Designing an antibody against a rhodanese domain

The binder covers a patch of short helices and neighboring loops on a rhodanese domain-containing protein from an unclassified Microbacterium. Charged side chains lie here beside small polar residues, glycines and prolines. Every structure and binding outcome below is a computational prediction, not a measurement.

Target: MSDTATVPVVSIEDVEGFIADGSRTIVDVNSAERYAEGHVPGALHVDKTNLEAELPADRSAGLVFYCGGPTCQAAPNAARVAASIGYENVAVLSAGISGWTESGKPVETA

Starting antibody Fv: VH: EVQLQQSGAELVRPGASVKLSCTASGFDFAKSQLHWVKQRPEQGLEWIGRINPKEQYVRYAPKFQDKATITADTSSNTAYLQLSSLTSEDTAVYYCTRRYYDESEYTSYWGQGTTLTVSS VL: DIQMTQTTSSLSASLGDRVTISCRASQDIEGELNWYQQKPDGTVKLLIYYTIGLASGVPSRFSGSGSGTDYSLTISNLEQEDIATYFCQQSDSMKTTFGGGTKVEIK

Structure prediction before any mutation:
Amino acid sequence: MSDTATVPVVSIEDVEGFIADGSRTIVDVNSAERYAEGHVPGALHVDKTNLEAELPADRSAGLVFYCGGPTCQAAPNAARVAASIGYENVAVLSAGISGWTESGKPVETA
Amino acid sequence: EVQLQQSGAELVRPGASVKLSCTASGFDFAKSQLHWVKQRPEQGLEWIGRINPKEQYVRYAPKFQDKATITADTSSNTAYLQLSSLTSEDTAVYYCTRRYYDESEYTSYWGQGTTLTVSS
Amino acid sequence: DIQMTQTTSSLSASLGDRVTISCRASQDIEGELNWYQQKPDGTVKLLIYYTIGLASGVPSRFSGSGSGTDYSLTISNLEQEDIATYFCQQSDSMKTTFGGGTKVEIK
């Protein structure tokens, strides 16, 4: 059986809640340049080719990955890799940074 | 029902300035992102820039950096496009538009367009 | 600055034909490509988002494909209402660029 199982998807509203209560780490796997131009508040920038070294060491941390937008595969792939190396609670914001900004949500820069 | 209602046609002289408007209804204007797009007669679409009304954060295409000023007034749910130092190259239809994504659906809303004619 | 090129400015096809419209980016855009339809009356709507996503209310005869720098829009069974100009658009959260458009006509 293929292990391409779907990663749980969360909404923009879910992520707003996670930011407010600090319950999940939001992980941006876009390029460093895209991250600097605007990212979800408090999001951690992680190079998608270097996940093990750059993700939080605590494997019980809840992680929400995002990339550019709804069909971008970098975030679901990063979530699957994180799960394979022991992260217990991974999800994807499928809207990406594009959906976040098109919904008028605030971003951080630099 | 989402609507973007644009101001009426304008006829202006070269060298002048003009301010076009786009009034929104049916969604939370403050928590959105509005775009302006130019279309010259029988030509393609050109992105001018965008604004987040609540944050007043604006981004412009490089071509329009010194031509356009985008603002928004959340009390009237209205976005504005001001064009300066008008020339015949500015004769076009100008659209305001919004893309929206929720968990399962992506769509766009476009205003009806405002025709600007720059003529001596 | 990213340039989007639609080398075919117009094409003619018969009702029922499969029509493919091409779009090329000046650099890898990683699938951040949308397609828009503009009807003769000027009405514009989103057809395809992020290469393959079908926008709300768009008939399934429309589909998108591509990767890297090369992208396509396909109409599997051309209908009268599909007479329009089709624009590709590279779009990220901060900036965007449109292609020049491809006008589709019935022969």

HC and LC mark heavy and light chain residues, numbered sequentially along each chain. Residues without a chain label belong to the target. Each step mutates the working design, the best so far, and is compared with it.

We begin with LC Y50->K. The tyrosine lies against the G68 to T71 loop and S98, with hydrogen bonds to T71 and S98. With lysine in place, predicted binding falls sharply. No reliable pose emerges, suggesting that a flexible, charged chain cannot replace a flat ring on this loop.

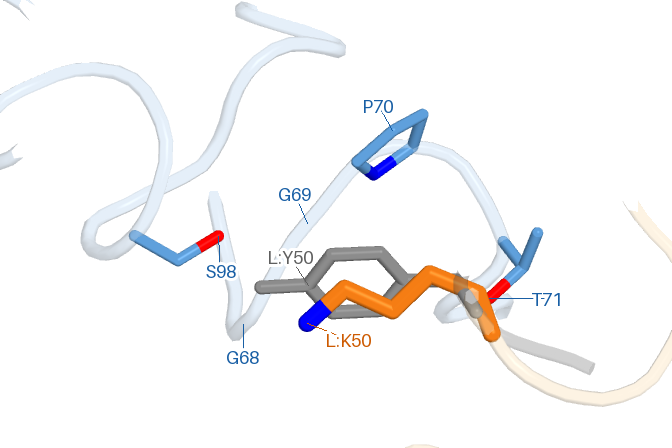
LC Y50->K beside G68 to T71 and S98, with the old side chain gray, the new one orange and target residues blue. Dashes in these pictures mark polar contacts in a single prediction; the description keeps to bonds found in a majority of the models.

HC Y57->E changes a CDR-H2 residue with no consistent target contact. What happens to predicted binding is that it goes up greatly, and this becomes the working design. The glutamate has no consistent contact either, but HC N52 now touches G104 and hydrogen bonds to its backbone, and LC S93 trades packing on T101 for a hydrogen bond. The effect is probably indirect.

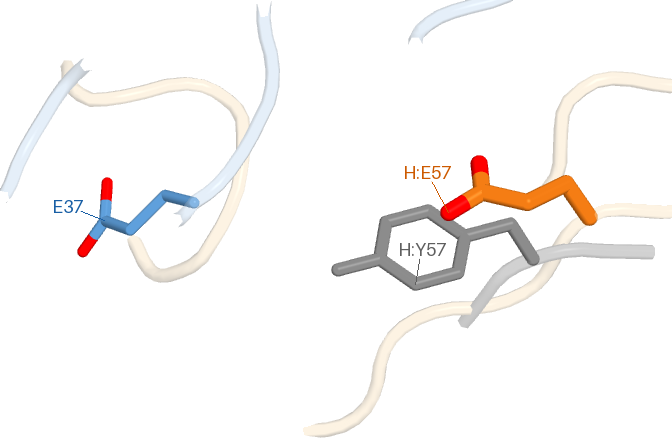
HC Y57->E, shown with E37.

LC D92->Y replaces an aspartate that forms a salt bridge with R34 but sits near the like-charged E37. Against the working design, the prediction is better, and we keep it. Tyrosine rests on R34, makes a backbone hydrogen bond with it and also bonds to S31. LC S93 and LC M94 gain hydrogen bonds to E37. These contacts plausibly outweigh the lost salt bridge.

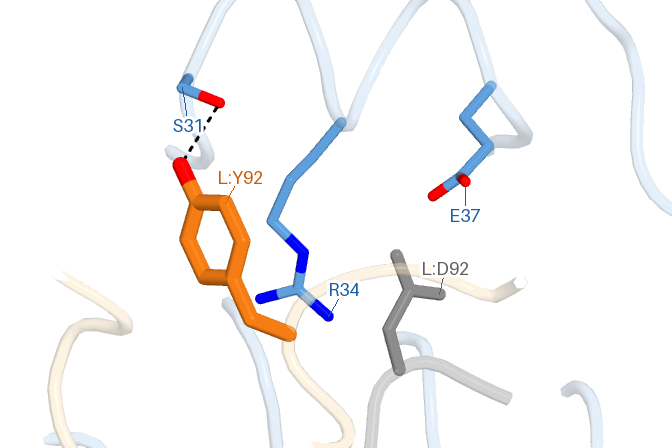
LC D92->Y beside S31, R34 and E37.

Next come HC K31->T and LC Y92->E together. The lysine grazes E102 to K105, and the tyrosine holds S31 and R34. With both in place, predicted binding stays about level, so neither is kept. Threonine remains peripheral, while glutamate gives up S31 and restores a salt bridge to R34. An acid therefore seems tolerable here, though the pairing hides each mutation's own effect.

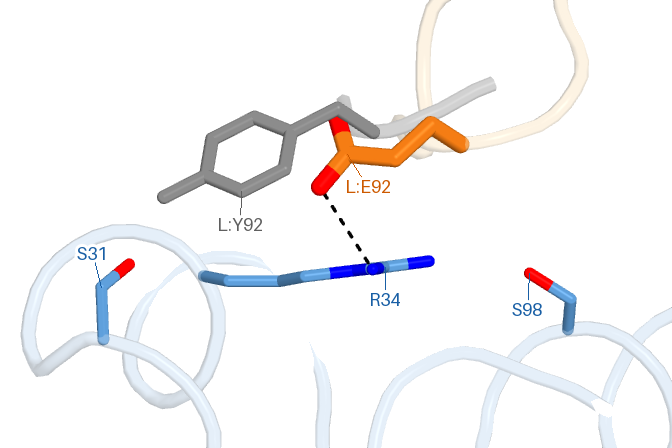
LC Y92->E beside S31, R34 and S98.

HC Y101->F removes the hydroxyl from a CDR-H3 ring lying against P70 and A95. Modelled binding stays put, as does the working design. Phenylalanine touches the same residues, so the hydroxyl appears dispensable.

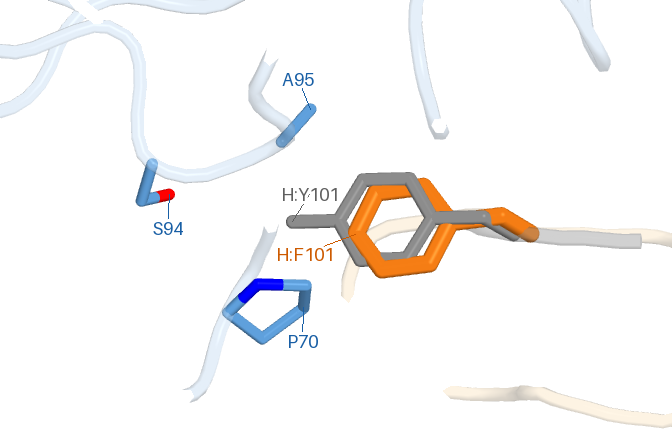
HC Y101->F beside P70, S94 and A95.

HC Y101->G takes that whole side chain away from P70 and A95. The predicted result is about equivalent, and we retain tyrosine. Glycine makes no lasting contact, which suggests that a visible contact can contribute little.

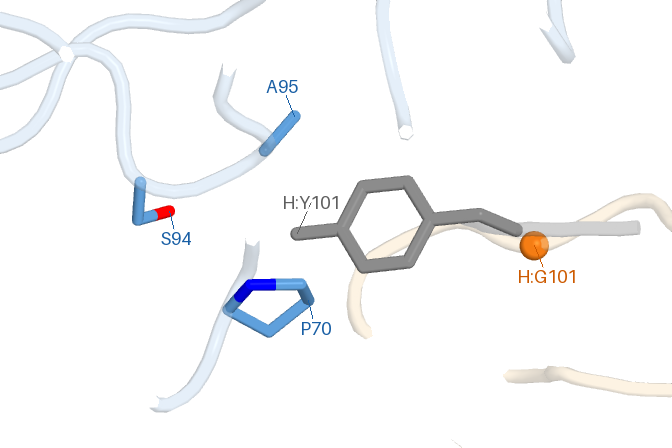
HC Y101->G beside P70, S94 and A95.

LC E32->W replaces a glutamate that touches G68 and forms a salt bridge with R34. With tryptophan in place, predicted binding falls. The ring reaches N30, R34, G68 and I97, but the salt bridge is gone, as is the packing of LC Y50 on T71 and LC Y92 on R34. Extra bulk apparently cannot repay the lost charge and disturbed neighbors.

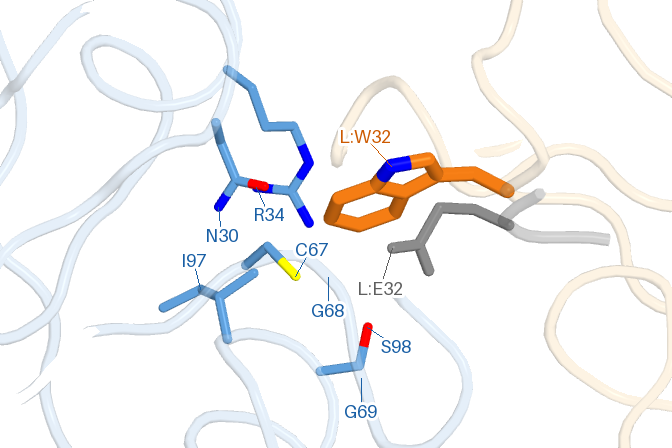
LC E32->W among N30, R34, G68, I97 and S98.

HC N52->I changes the asparagine that sits against G104 and bonds to its backbone. Expected binding goes down steeply. Isoleucine still touches G104, but its side chain cannot hydrogen bond, and HC H35 loses its bond to E102 while HC Y106 gains one. The exposed backbone likely prefers a small polar partner.

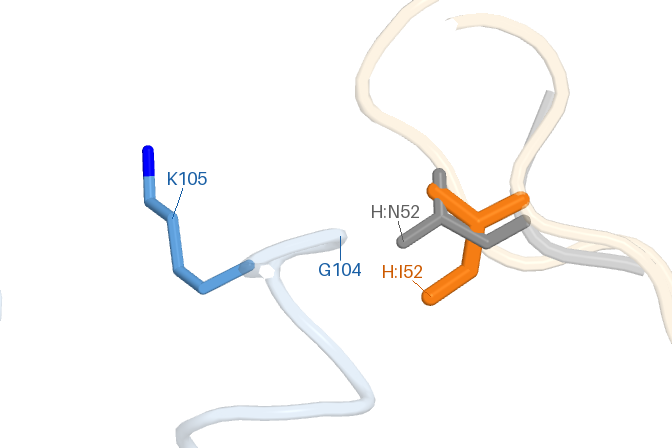
HC N52->I beside G104 and K105.

LC E30->H alters a residue that only brushes S31 and K48. The prediction comes out worse than for the working design. Histidine finds no regular partner. A longer-range attraction to K48 may be lost, but the contacts do not settle this.

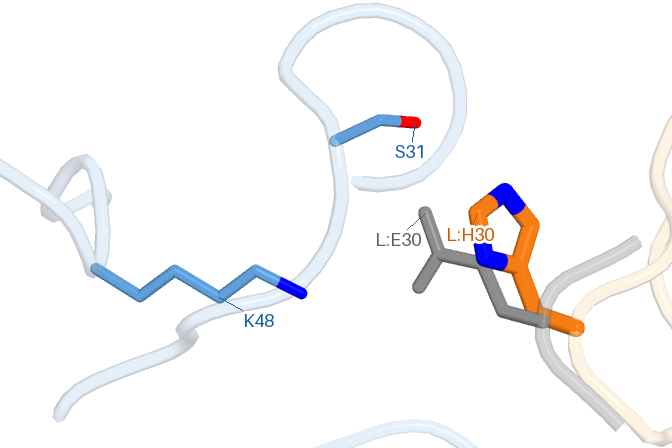
LC E30->H near S31 and K48.

LC S91->F and LC M94->F come as a pair. The serine lightly touches R34 and S98, while the methionine lies against E37 and G38 and has a backbone hydrogen bond with E37. With both rings in place, predicted binding falls. LC F91 only skims R34, LC F94 keeps only the E37 packing, and LC Y92 loses its bond to S31. Either ring, or both, may crowd CDR-L3.

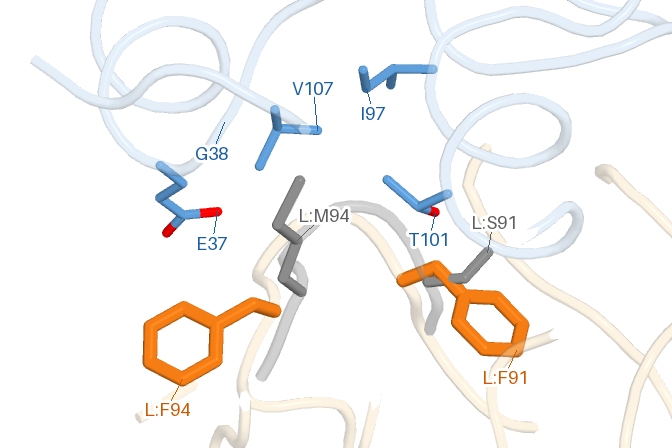
LC S91->F and LC M94->F, shown with E37, G38, I97, T101 and V107.

Now we combine LC E30->Y, at the fringe near S31 and K48, with LC Y92->L, where the ring engages S31 and R34. What happens to computed binding is a large drop. LC Y30 makes no stable contact, and leucine keeps only the backbone bond with R34. The lost contacts may matter, but changing LC E30 is already unfavorable with histidine, so we cannot divide the blame.

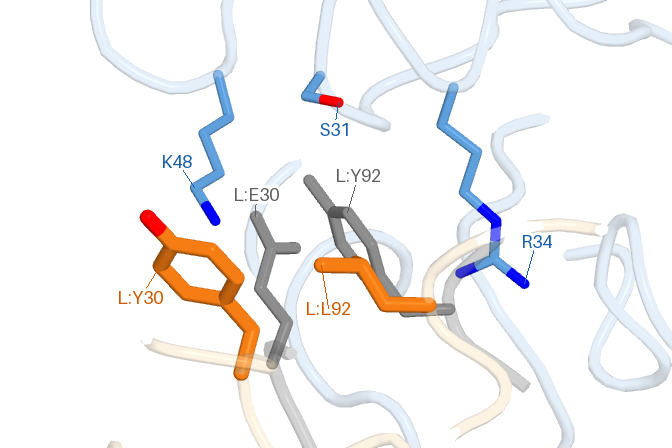
LC E30->Y and LC Y92->L near S31, R34 and K48.

HC Q33->S is paired with HC E105->S. The glutamine lies against T101 and E102 and bonds to the T101 backbone, while the glutamate has no persistent contact. The predicted comparison is better, and both enter the working design. HC S33 touches E102 and pairs with it backbone to backbone, while HC S105 stays off the target. HC Y106 gains a bond to the G99 backbone and HC E103 reaches S11, although HC N52 loses its G104 bond. The loops may settle closer, but neither mutation can be credited alone.

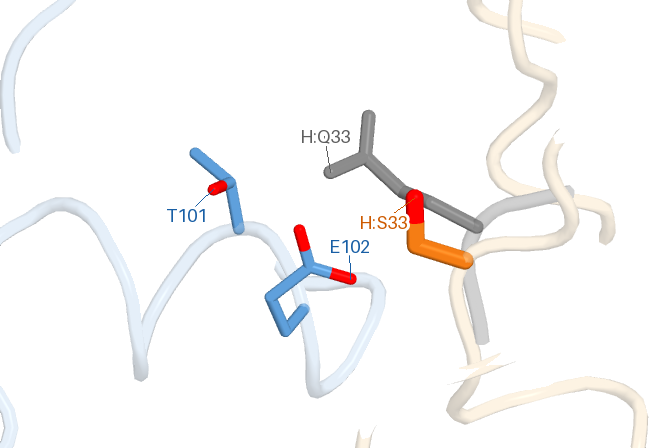
HC Q33->S beside T101 and E102.

HC Y101->M returns to the ring on P70 and A95. With methionine in place, predicted binding falls. It touches P70, S98 and G99, while HC Y106 loses its contacts with G99 and E102. Since glycine is tolerated in an earlier background, interference with a neighbor is a likelier cause than loss of the ring.

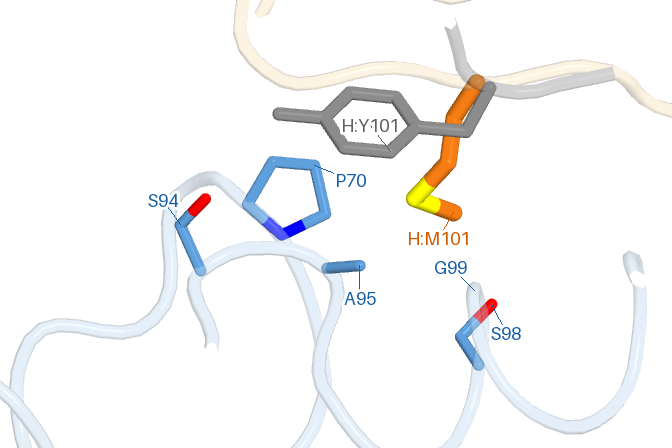
HC Y101->M among P70, S94, A95, S98 and G99.

LC Y49->T and LC Y92->F change a framework tyrosine on P70 and the tyrosine at S31 and R34. Modelled binding goes down a long way. Threonine no longer reaches P70, and HC Y106 also leaves it. Phenylalanine holds R34 but cannot bond to S31. Either site could account for the drop.

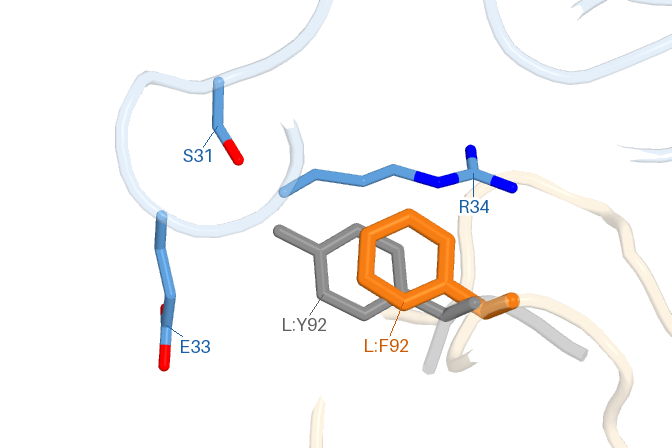
LC Y92->F beside S31, E33 and R34.

HC Y101->F, at P70 and A95, now accompanies LC E32->Q, where the acid pairs with R34, touches G68 and bonds to S98. The prediction is far worse than for the working design. Glutamine hydrogen bonds to R34 and S98 but has no charge. Phenylalanine adds G99, while HC Y106 loses G99 and E102. The earlier tolerance of this phenylalanine, and the tryptophan result, point toward the missing salt bridge, although the background has since changed.

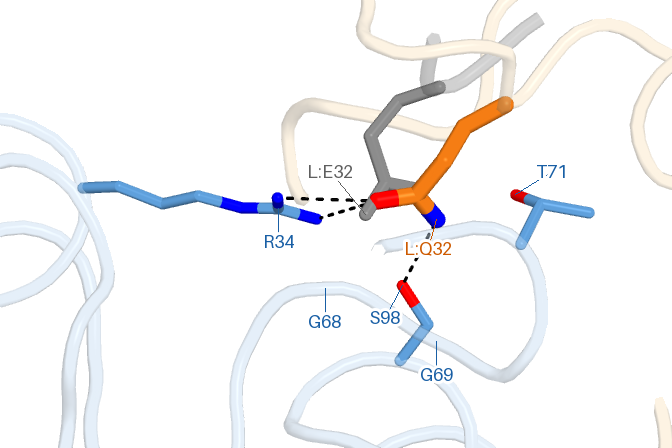
LC E32->Q beside R34, G68, G69, T71 and S98.

LC S91->Y enlarges the serine that just reaches R34 and S98. With tyrosine in place, predicted binding falls. The ring settles on S98, but LC E32 loses its bond there, and HC R99 and HC Y106 stop packing against E102. As with phenylalanine, there seems to be too little room.

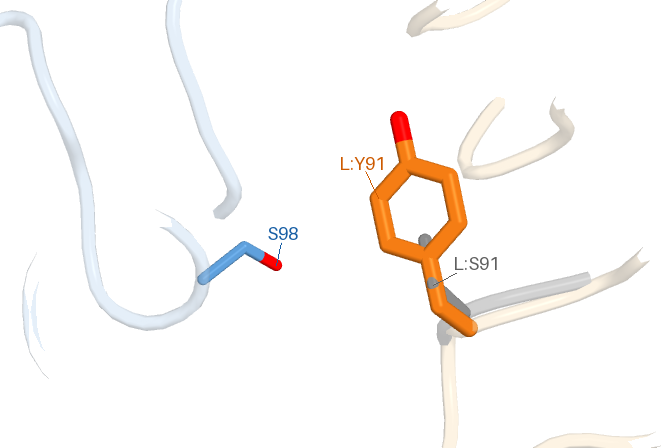
LC S91->Y beside S98.

HC R99->K changes the arginine that lies against E102 and forms a salt bridge with it. Expected binding stays put, and we retain arginine. Lysine keeps the packing and the positive charge without the bridge, so that precise pairing appears unnecessary.

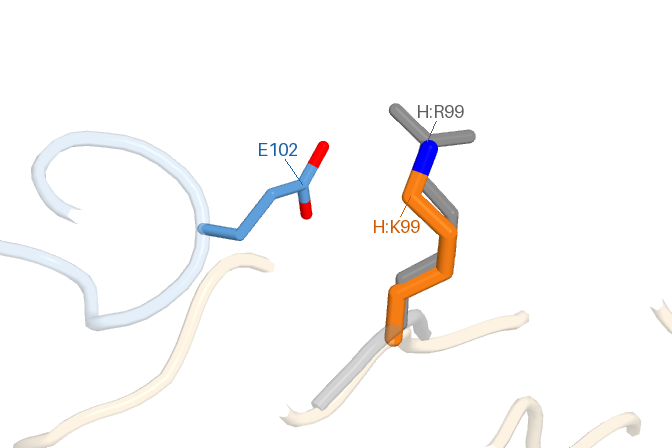
HC R99->K beside E102.

HC K31->Y replaces a lysine close to the like-charged K105. The predicted result is about equivalent, so it is not adopted. Tyrosine only grazes S103 to K105, suggesting that both the repulsion and the new contact matter little at this edge.

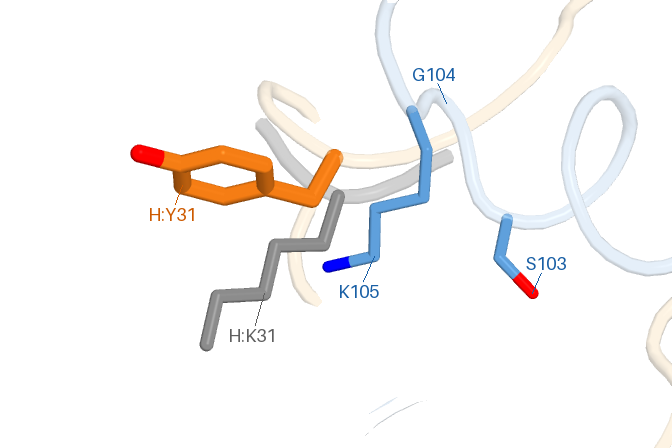
HC K31->Y beside S103, G104 and K105.

The best design carries HC Y57->E, LC D92->Y, HC Q33->S and HC E105->S. It is predicted to bind far better than the start, with a confidently modelled interface.

Final design: VH: EVQLQQSGAELVRPGASVKLSCTASGFDFAKSSLHWVKQRPEQGLEWIGRINPKEQEVRYAPKFQDKATITADTSSNTAYLQLSSLTSEDTAVYYCTRRYYDESSYTSYWGQGTTLTVSS VL: DIQMTQTTSSLSASLGDRVTISCRASQDIEGELNWYQQKPDGTVKLLIYYTIGLASGVPSRFSGSGSGTDYSLTISNLEQEDIATYFCQQSYSMKTTFGGGTKVEIK

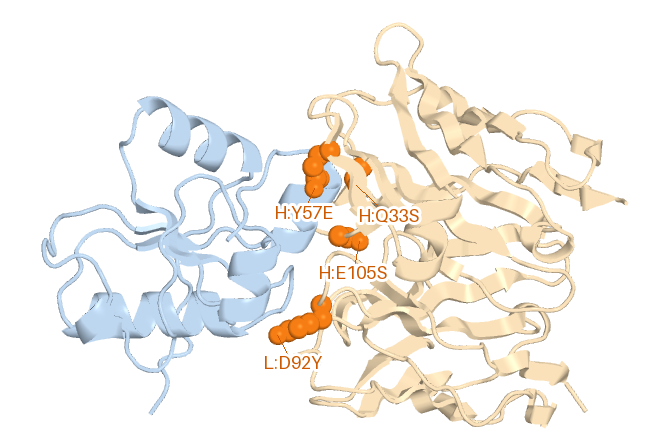
The whole final complex, with the target pale blue, the binder pale orange and side chains that differ from the start as orange spheres.

What does this target want? The predictions favor a ring at LC 50 across the G68 to C72 loop, an acid at LC 32 facing R34, and a small polar residue at HC 52 beside G104. At LC 92 they favor tyrosine spanning S31 and R34, though glutamate may serve. Around E102, the favored arrangement has HC S33, HC H35, HC Y106 and a basic residue at HC 99, with the serine supported only together with HC S105. Glutamate is favored at HC 57 and LC 30 despite little direct contact, while LC Y49 and LC M94 are worth retaining on the weaker evidence of paired mutations.

HC 31 appears permissive, and HC 101 accepts phenylalanine or glycine in an earlier background, though methionine fares worse in a later one. The predictions argue against rings at LC 91, loss of the charge at LC 32, lysine at LC 50 and isoleucine at HC 52. On this surface, added bulk tends to be disfavored when it costs neighboring residues their contacts.